Target, a cupin type-2 domain-containing protein from Thermotogae: MIISKPEKVEPIIIDDGKIEKRILIGSKDGAKNFVMRLFKLKPGANTPYHTHDWEHEIFVLKGKIQVVSKDNKTDVTAGTFIFVKPNEEHQFVNVGNEDAEFICVIPYIEGNE

Starting minibinder: SREEREERRLERLIDYYHKLMVKYYRKARRYGDEEAYRKHKEARRKKEELIEQYMELRKRMGLGTSGPFYMYIMLNL

The predicted pose of the binder on its target:
Amino acid sequence: MIISKPEKVEPIIIDDGKIEKRILIGSKDGAKNFVMRLFKLKPGANTPYHTHDWEHEIFVLKGKIQVVSKDNKTDVTAGTFIFVKPNEEHQFVNVGNEDAEFICVIPYIEGNE
Amino acid sequence: SREEREERRLERLIDYYHKLMVKYYRKARRYGDEEAYRKHKEARRKKEELIEQYMELRKRMGLGTSGPFYMYIMLNL
């Protein structure tokens, strides 16, 4: 059993500090089915617009995130859950004026995470 | 530039082997397919080798942690 806090996990710093990624639970812990990640986006930070052949399960913890898809842009805040289907185009943008945070769970794919 | 063309070449190859790696892993899991699992491991090894070359090239070019393809592979989001 692992009981811990995000500050115990070293972040991966991306986009000159605008994005932090923490793998909270993954293969390093013996998890064989899911990878739980925590993302922190500074104001104006965005993720690549892309697709891939696996889903995202997302829960927004803090801030205001614009979810960009092929046909829509939707602003969401804490307490929102998001399901991104496999092969669905998506991008996340911090459109607020404070840090945004969300949990993202993906399937475990050996060599991917 | 020559370095920029090499960067684009590595990016295309990484994306190609990444997609193969994922495809064969899922096939192996879904069907218990040993041949697919061997192909998965081969594609993964090639992808990881290319990522090492890519990171080395970016370091030599003085590039940071921004840029759409770098972020694509690092974020996995």

The target site comprised a pocket lined by F39, T47, F92, F102 and C104, an edge running from I14 to D16, and a surface formed by W54 and I109 to E113. The binder's C-terminus occupied the pocket, the loop before its third helix followed the edge, and its first two helices covered the surface. All structures and binding effects are computed predictions, as no binder was made or tested.

## Variant 1: Y25N

Binder Y25, in helix 1, packed against target I109 and E110. Replacing it with asparagine was expected to hurt binding. N25 reached only I109, and binder H18 lost its contacts with target N112. A small amide probably covered this surface less well than a ring.

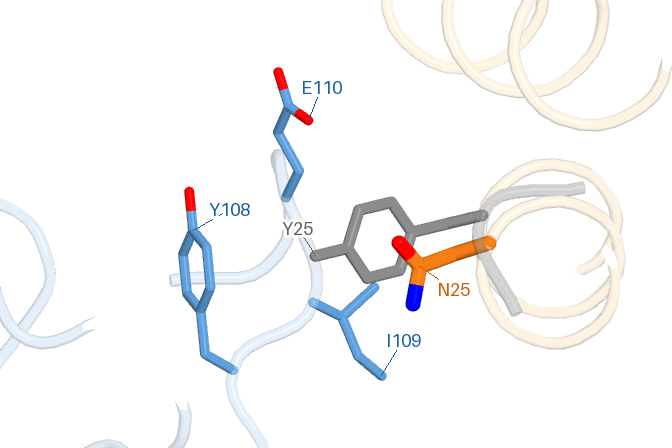
Y25N near target Y108, I109 and E110, with the old side chain gray, the new one orange and target residues blue. In every panel, a dashed line is a polar contact in that particular model; the description keeps to bonds found in a majority of the models.

## Variant 2: L77F

The binder's terminal L77 sat among target F39, T47, F92, F102 and C104. Phenylalanine was predicted to make little difference. It added target H56, I58 and H90, but binder T65 and M74 left target I14, possibly offsetting the fuller pocket.

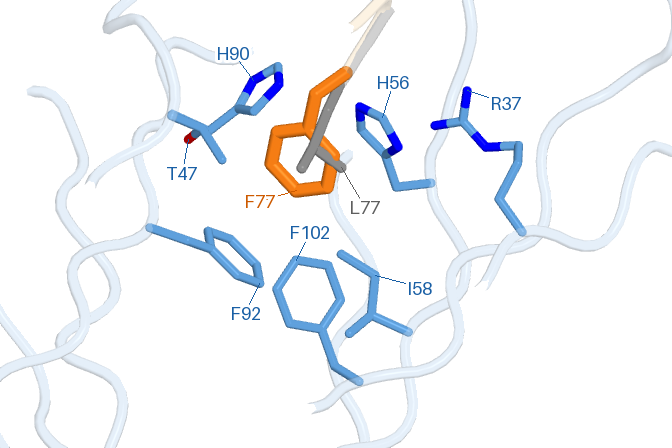
L77F among target residues including H56, F92 and F102.

## Variant 3: T65R

Binder loop residue T65 packed on target I14 and hydrogen-bonded to the D15 and D16 backbone. With arginine, expected binding was about the same. R65 only grazed D15, while binder M71 picked up I14, perhaps compensating.

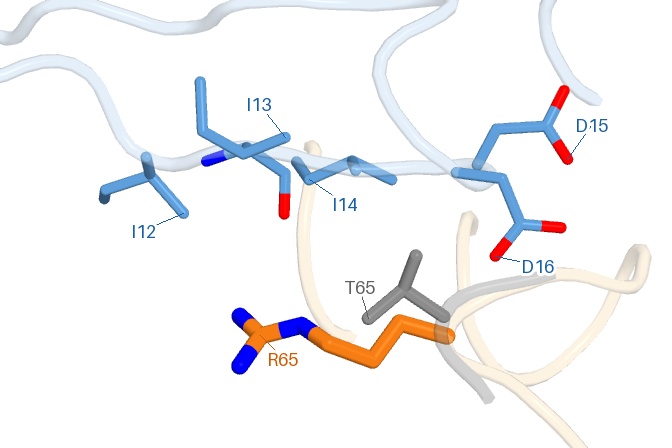
T65R beside target residues I12 to D16.

## Variant 4: R26E and L77Q

Binder R26, in helix 1, contacted target W54 and the D53 backbone, while L77 filled the pocket. Together, the mutations were expected to hurt. E26 merely brushed target I109, and Q77 lay outside the pocket. An acid near D53 and a polar group facing a hydrophobic cavity were both plausible causes.

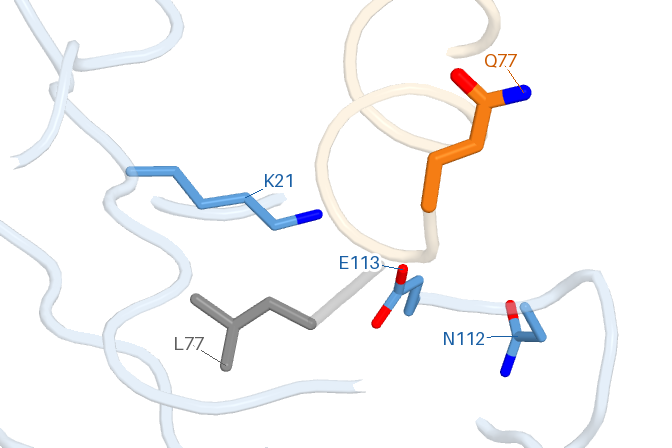
L77Q near target K21, N112 and E113, with the old binder superimposed on the new pose.

## Variant 5: Y37D

In helix 2, binder Y37 packed against and hydrogen-bonded to target E110. Aspartate left predicted binding essentially unchanged. D37 had no lasting target contact, but binder H40 gained a hydrogen bond to the E110 backbone, suggesting that neighbors could cover the loss.

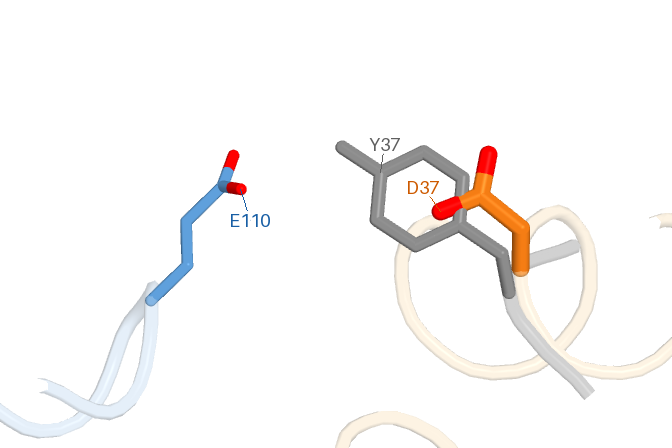
Y37D near target E110.

## Variant 6: H40D

Binder H40, one turn further along, also rested on target E110. Here aspartate was expected to hurt. D40 disengaged, and binder H18 and M21 lost target N112, although the loop gained hydrogen bonds to target D16. Repulsion from E110 may have mattered more at this position.

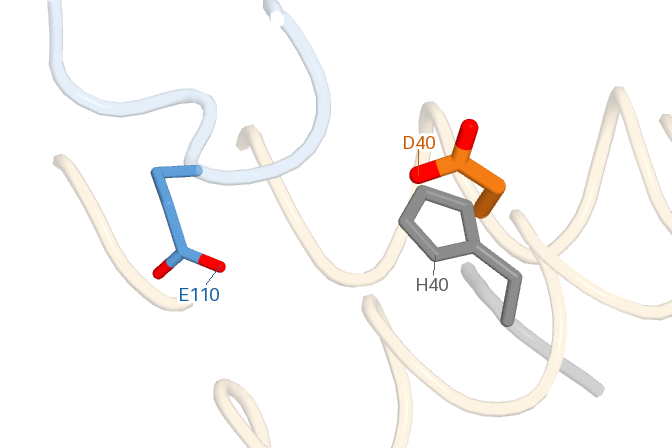
H40D near target E110.

## Variant 7: H18Q and Y25W

Binder H18 touched target W54 and N112, and Y25 lay on target I109 and E110. This pair of helix 1 mutations was expected to help, and the variant became the working design. Q18 retained a hydrogen bond to N112. W25 kept tyrosine's contacts, packed on target Y108 and hydrogen-bonded to its backbone. A benefit from the larger ring would fit the asparagine result, but neither mutation was tried alone.

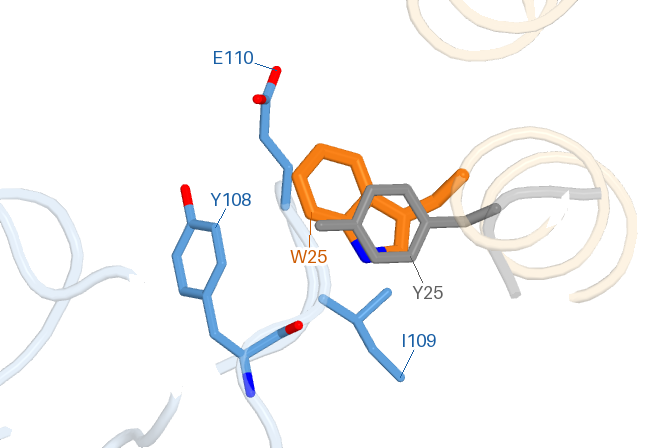
Y25W beside target Y108, I109 and E110.

## Variant 8: L75F

Binder L75, in helix 3, packed against target I14, I19, F39 and T47. Phenylalanine was expected neither to help nor to hurt. The ring kept I14 and exchanged the others for I12, apparently trading one hydrophobic patch for another.

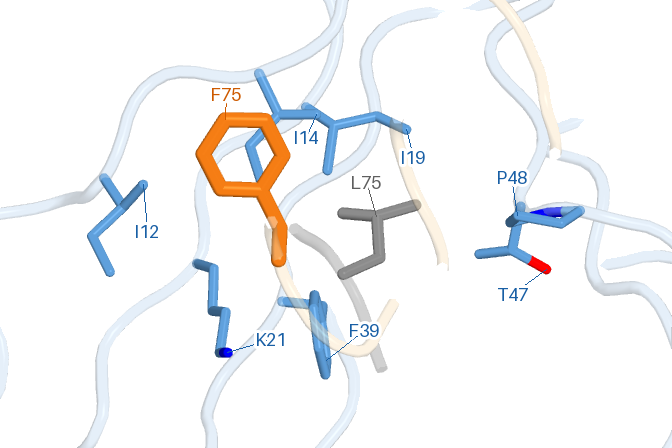
L75F among target residues including I12, I14 and I19.

## Variant 9: M21F and L77F

Binder M21, in helix 1, rested on target G111, and L77 occupied the pocket. Two phenylalanines were expected to hurt binding. F21 added target N112 and F77 again reached more of the pocket, but binder K47 lost its hydrogen bond to the G111 backbone. The earlier neutrality of L77F pointed toward crowding by F21, without proving it.

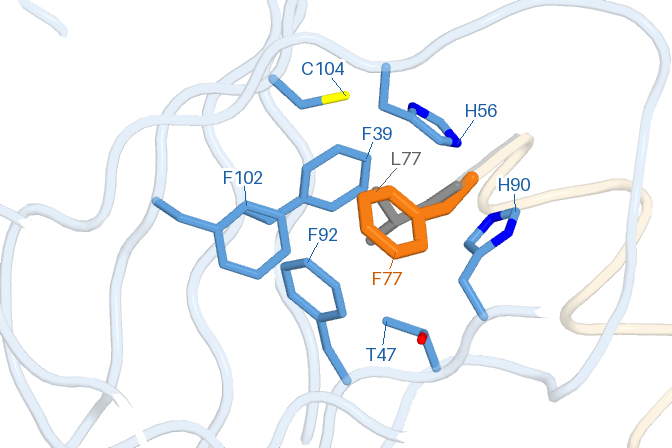
L77F among target residues including F39, H90 and F102.

## Variant 10: R26K and L75F

Binder R26 now formed a salt bridge with target D53, while L75 lay against target I14, I19, F39 and T47. The predicted effect of mutating both was negligible. K26 preserved the salt bridge and F75 again shifted toward target I12. Since L75F alone was neutral, lysine appeared an adequate substitute for arginine.

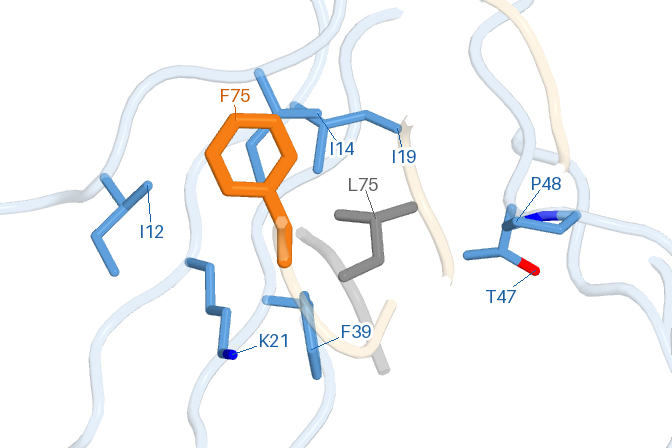
L75F near target residues including I12, I14 and F39.

## Variant 11: T65D

Binder T65 still lay along target I14, D15 and D16. Aspartate was expected to help, and it joined H18Q and Y25W in the working design. D65 kept the backbone hydrogen bonds and added packing on D15. Binder S66 gained a hydrogen bond to D15, and binder Y70 reached I14. A better-seated loop may have outweighed the like charge of nearby D16.

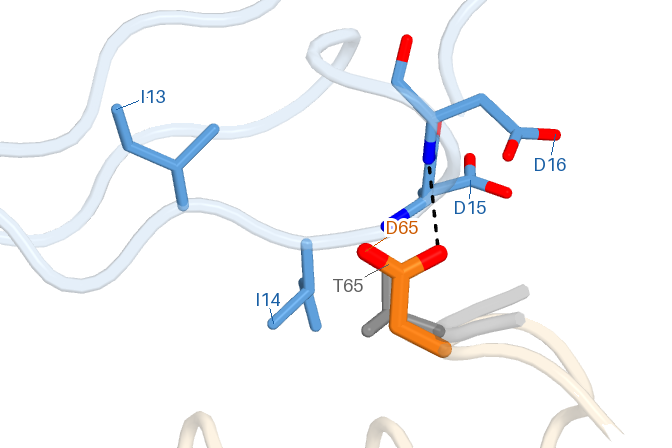
T65D beside target residues I13 to D16.

## Variant 12: D65S

Binder D65 packed on target I14 and D15 and bonded to the adjacent backbone. Shortening it to serine was expected to hurt. The backbone hydrogen bonds survived, but the packing disappeared, along with the new contacts of binder S66 and Y70. This suggested that aspartate helped organize its neighbors.

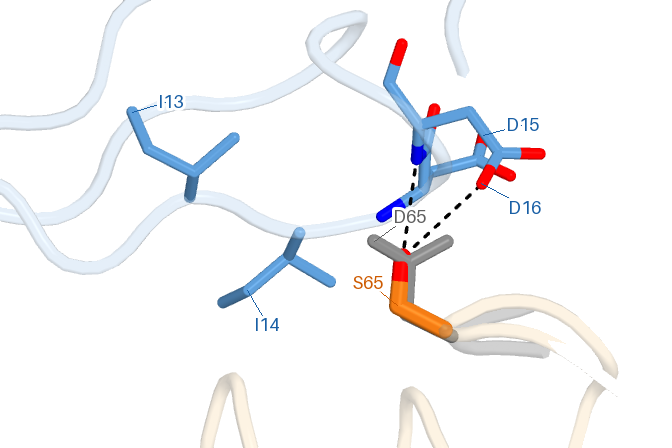
D65S beside target residues I13 to D16.

## Variant 13: P68S

Binder P68, in helix 3, only skimmed target P48. No appreciable change in binding was predicted for serine. S68 was equally peripheral, which probably explained the tolerance.

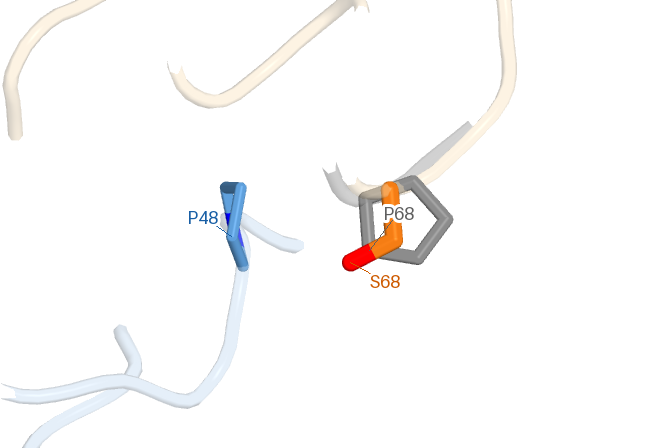
P68S near target P48.

## Variant 14: L77Y

Binder L77 remained in the pocket, with its backbone hydrogen-bonded to target H50. Tyrosine was expected to hurt binding. Y77 gained target H56 and H90 but lost C104, and the backbone bond moved to H52. Because phenylalanine alone had been tolerated, the likely cost was accommodating the hydroxyl among hydrophobic side chains.

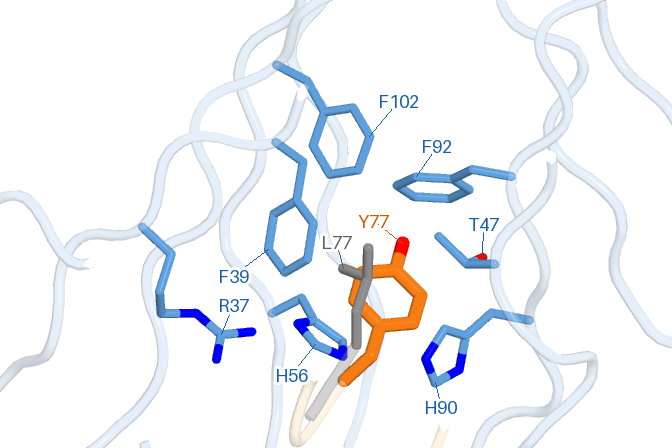
L77Y among target residues including H56, H90 and F102.

## Variant 15: Q18N and D65N

Binder Q18 hydrogen-bonded to target N112, and D65 lay against target I14 and D15. Asparagine at both positions was expected to hurt severely. The shorter N18 scarcely reached N112. N65 kept I14 and several backbone bonds, but binder S66 and Y70 lost their contacts, as with serine. Either mutation could have contributed, and these modest changes did not fully explain so large a drop.

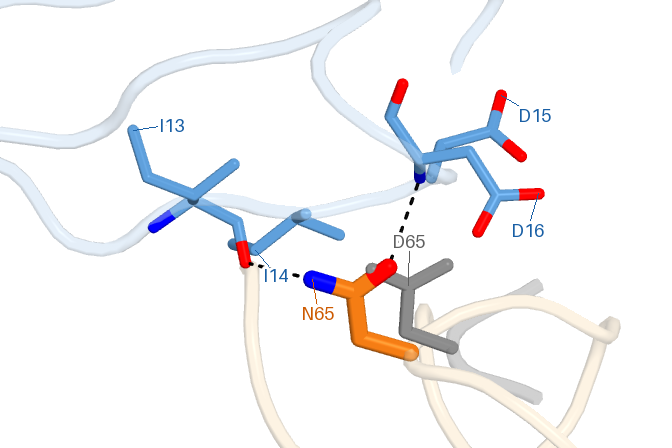
D65N beside target residues I13 to D16.

## Variant 16: S66K

In the binder loop, S66 hydrogen-bonded to target D15. Lysine was expected to hurt. K66 instead packed on target D16 and formed a salt bridge with it, which may have been a poor exchange for the short hydrogen bond.

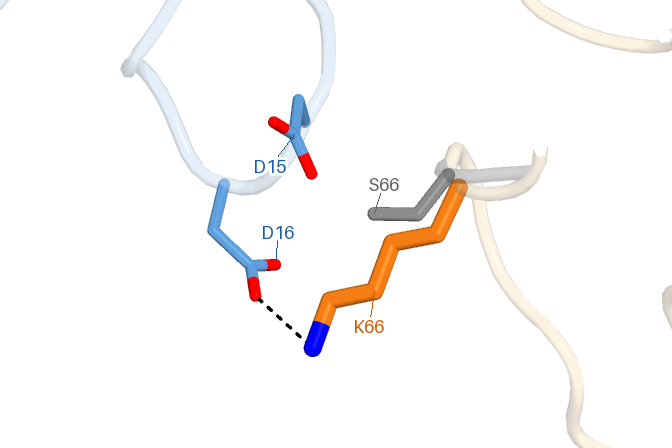
S66K near target D15 and D16.

## Resulting design

The best design carried H18Q, Y25W and T65D, and was predicted, with a confidently modelled interface, to bind far better than the starting binder: SREEREERRLERLIDYYQKLMVKYWRKARRYGDEEAYRKHKEARRKKEELIEQYMELRKRMGLGDSGPFYMYIMLNL

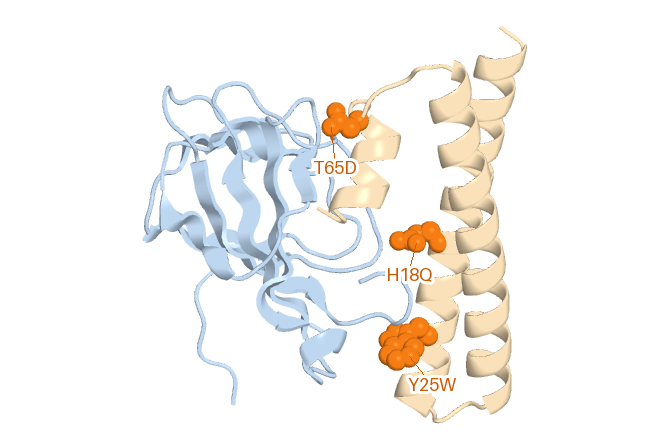
The final complex, with the target pale blue, the binder pale orange and side chains differing from the start as orange spheres.

The predictions favored leucine at binder position 77 for the target's hydrophobic pocket, with phenylalanine alone tolerated, and either residue at 75. Along target I14 to D16, they favored binder D65 with S66, despite the acidic surroundings. Over target Y108 to N112, they favored a large aromatic at binder 25, best as tryptophan paired with Q18, and retention of M21 and H40. Arginine or lysine at binder 26 suited target D53, while binder 37 and 68 tolerated the substitutions tried.

The models argued against Y25N, H40D, D65S, S66K and L77Y, and against the pairs R26E with L77Q, M21F with L77F, and especially Q18N with D65N. A bulkier side chain or an added salt bridge did not by itself improve predicted binding.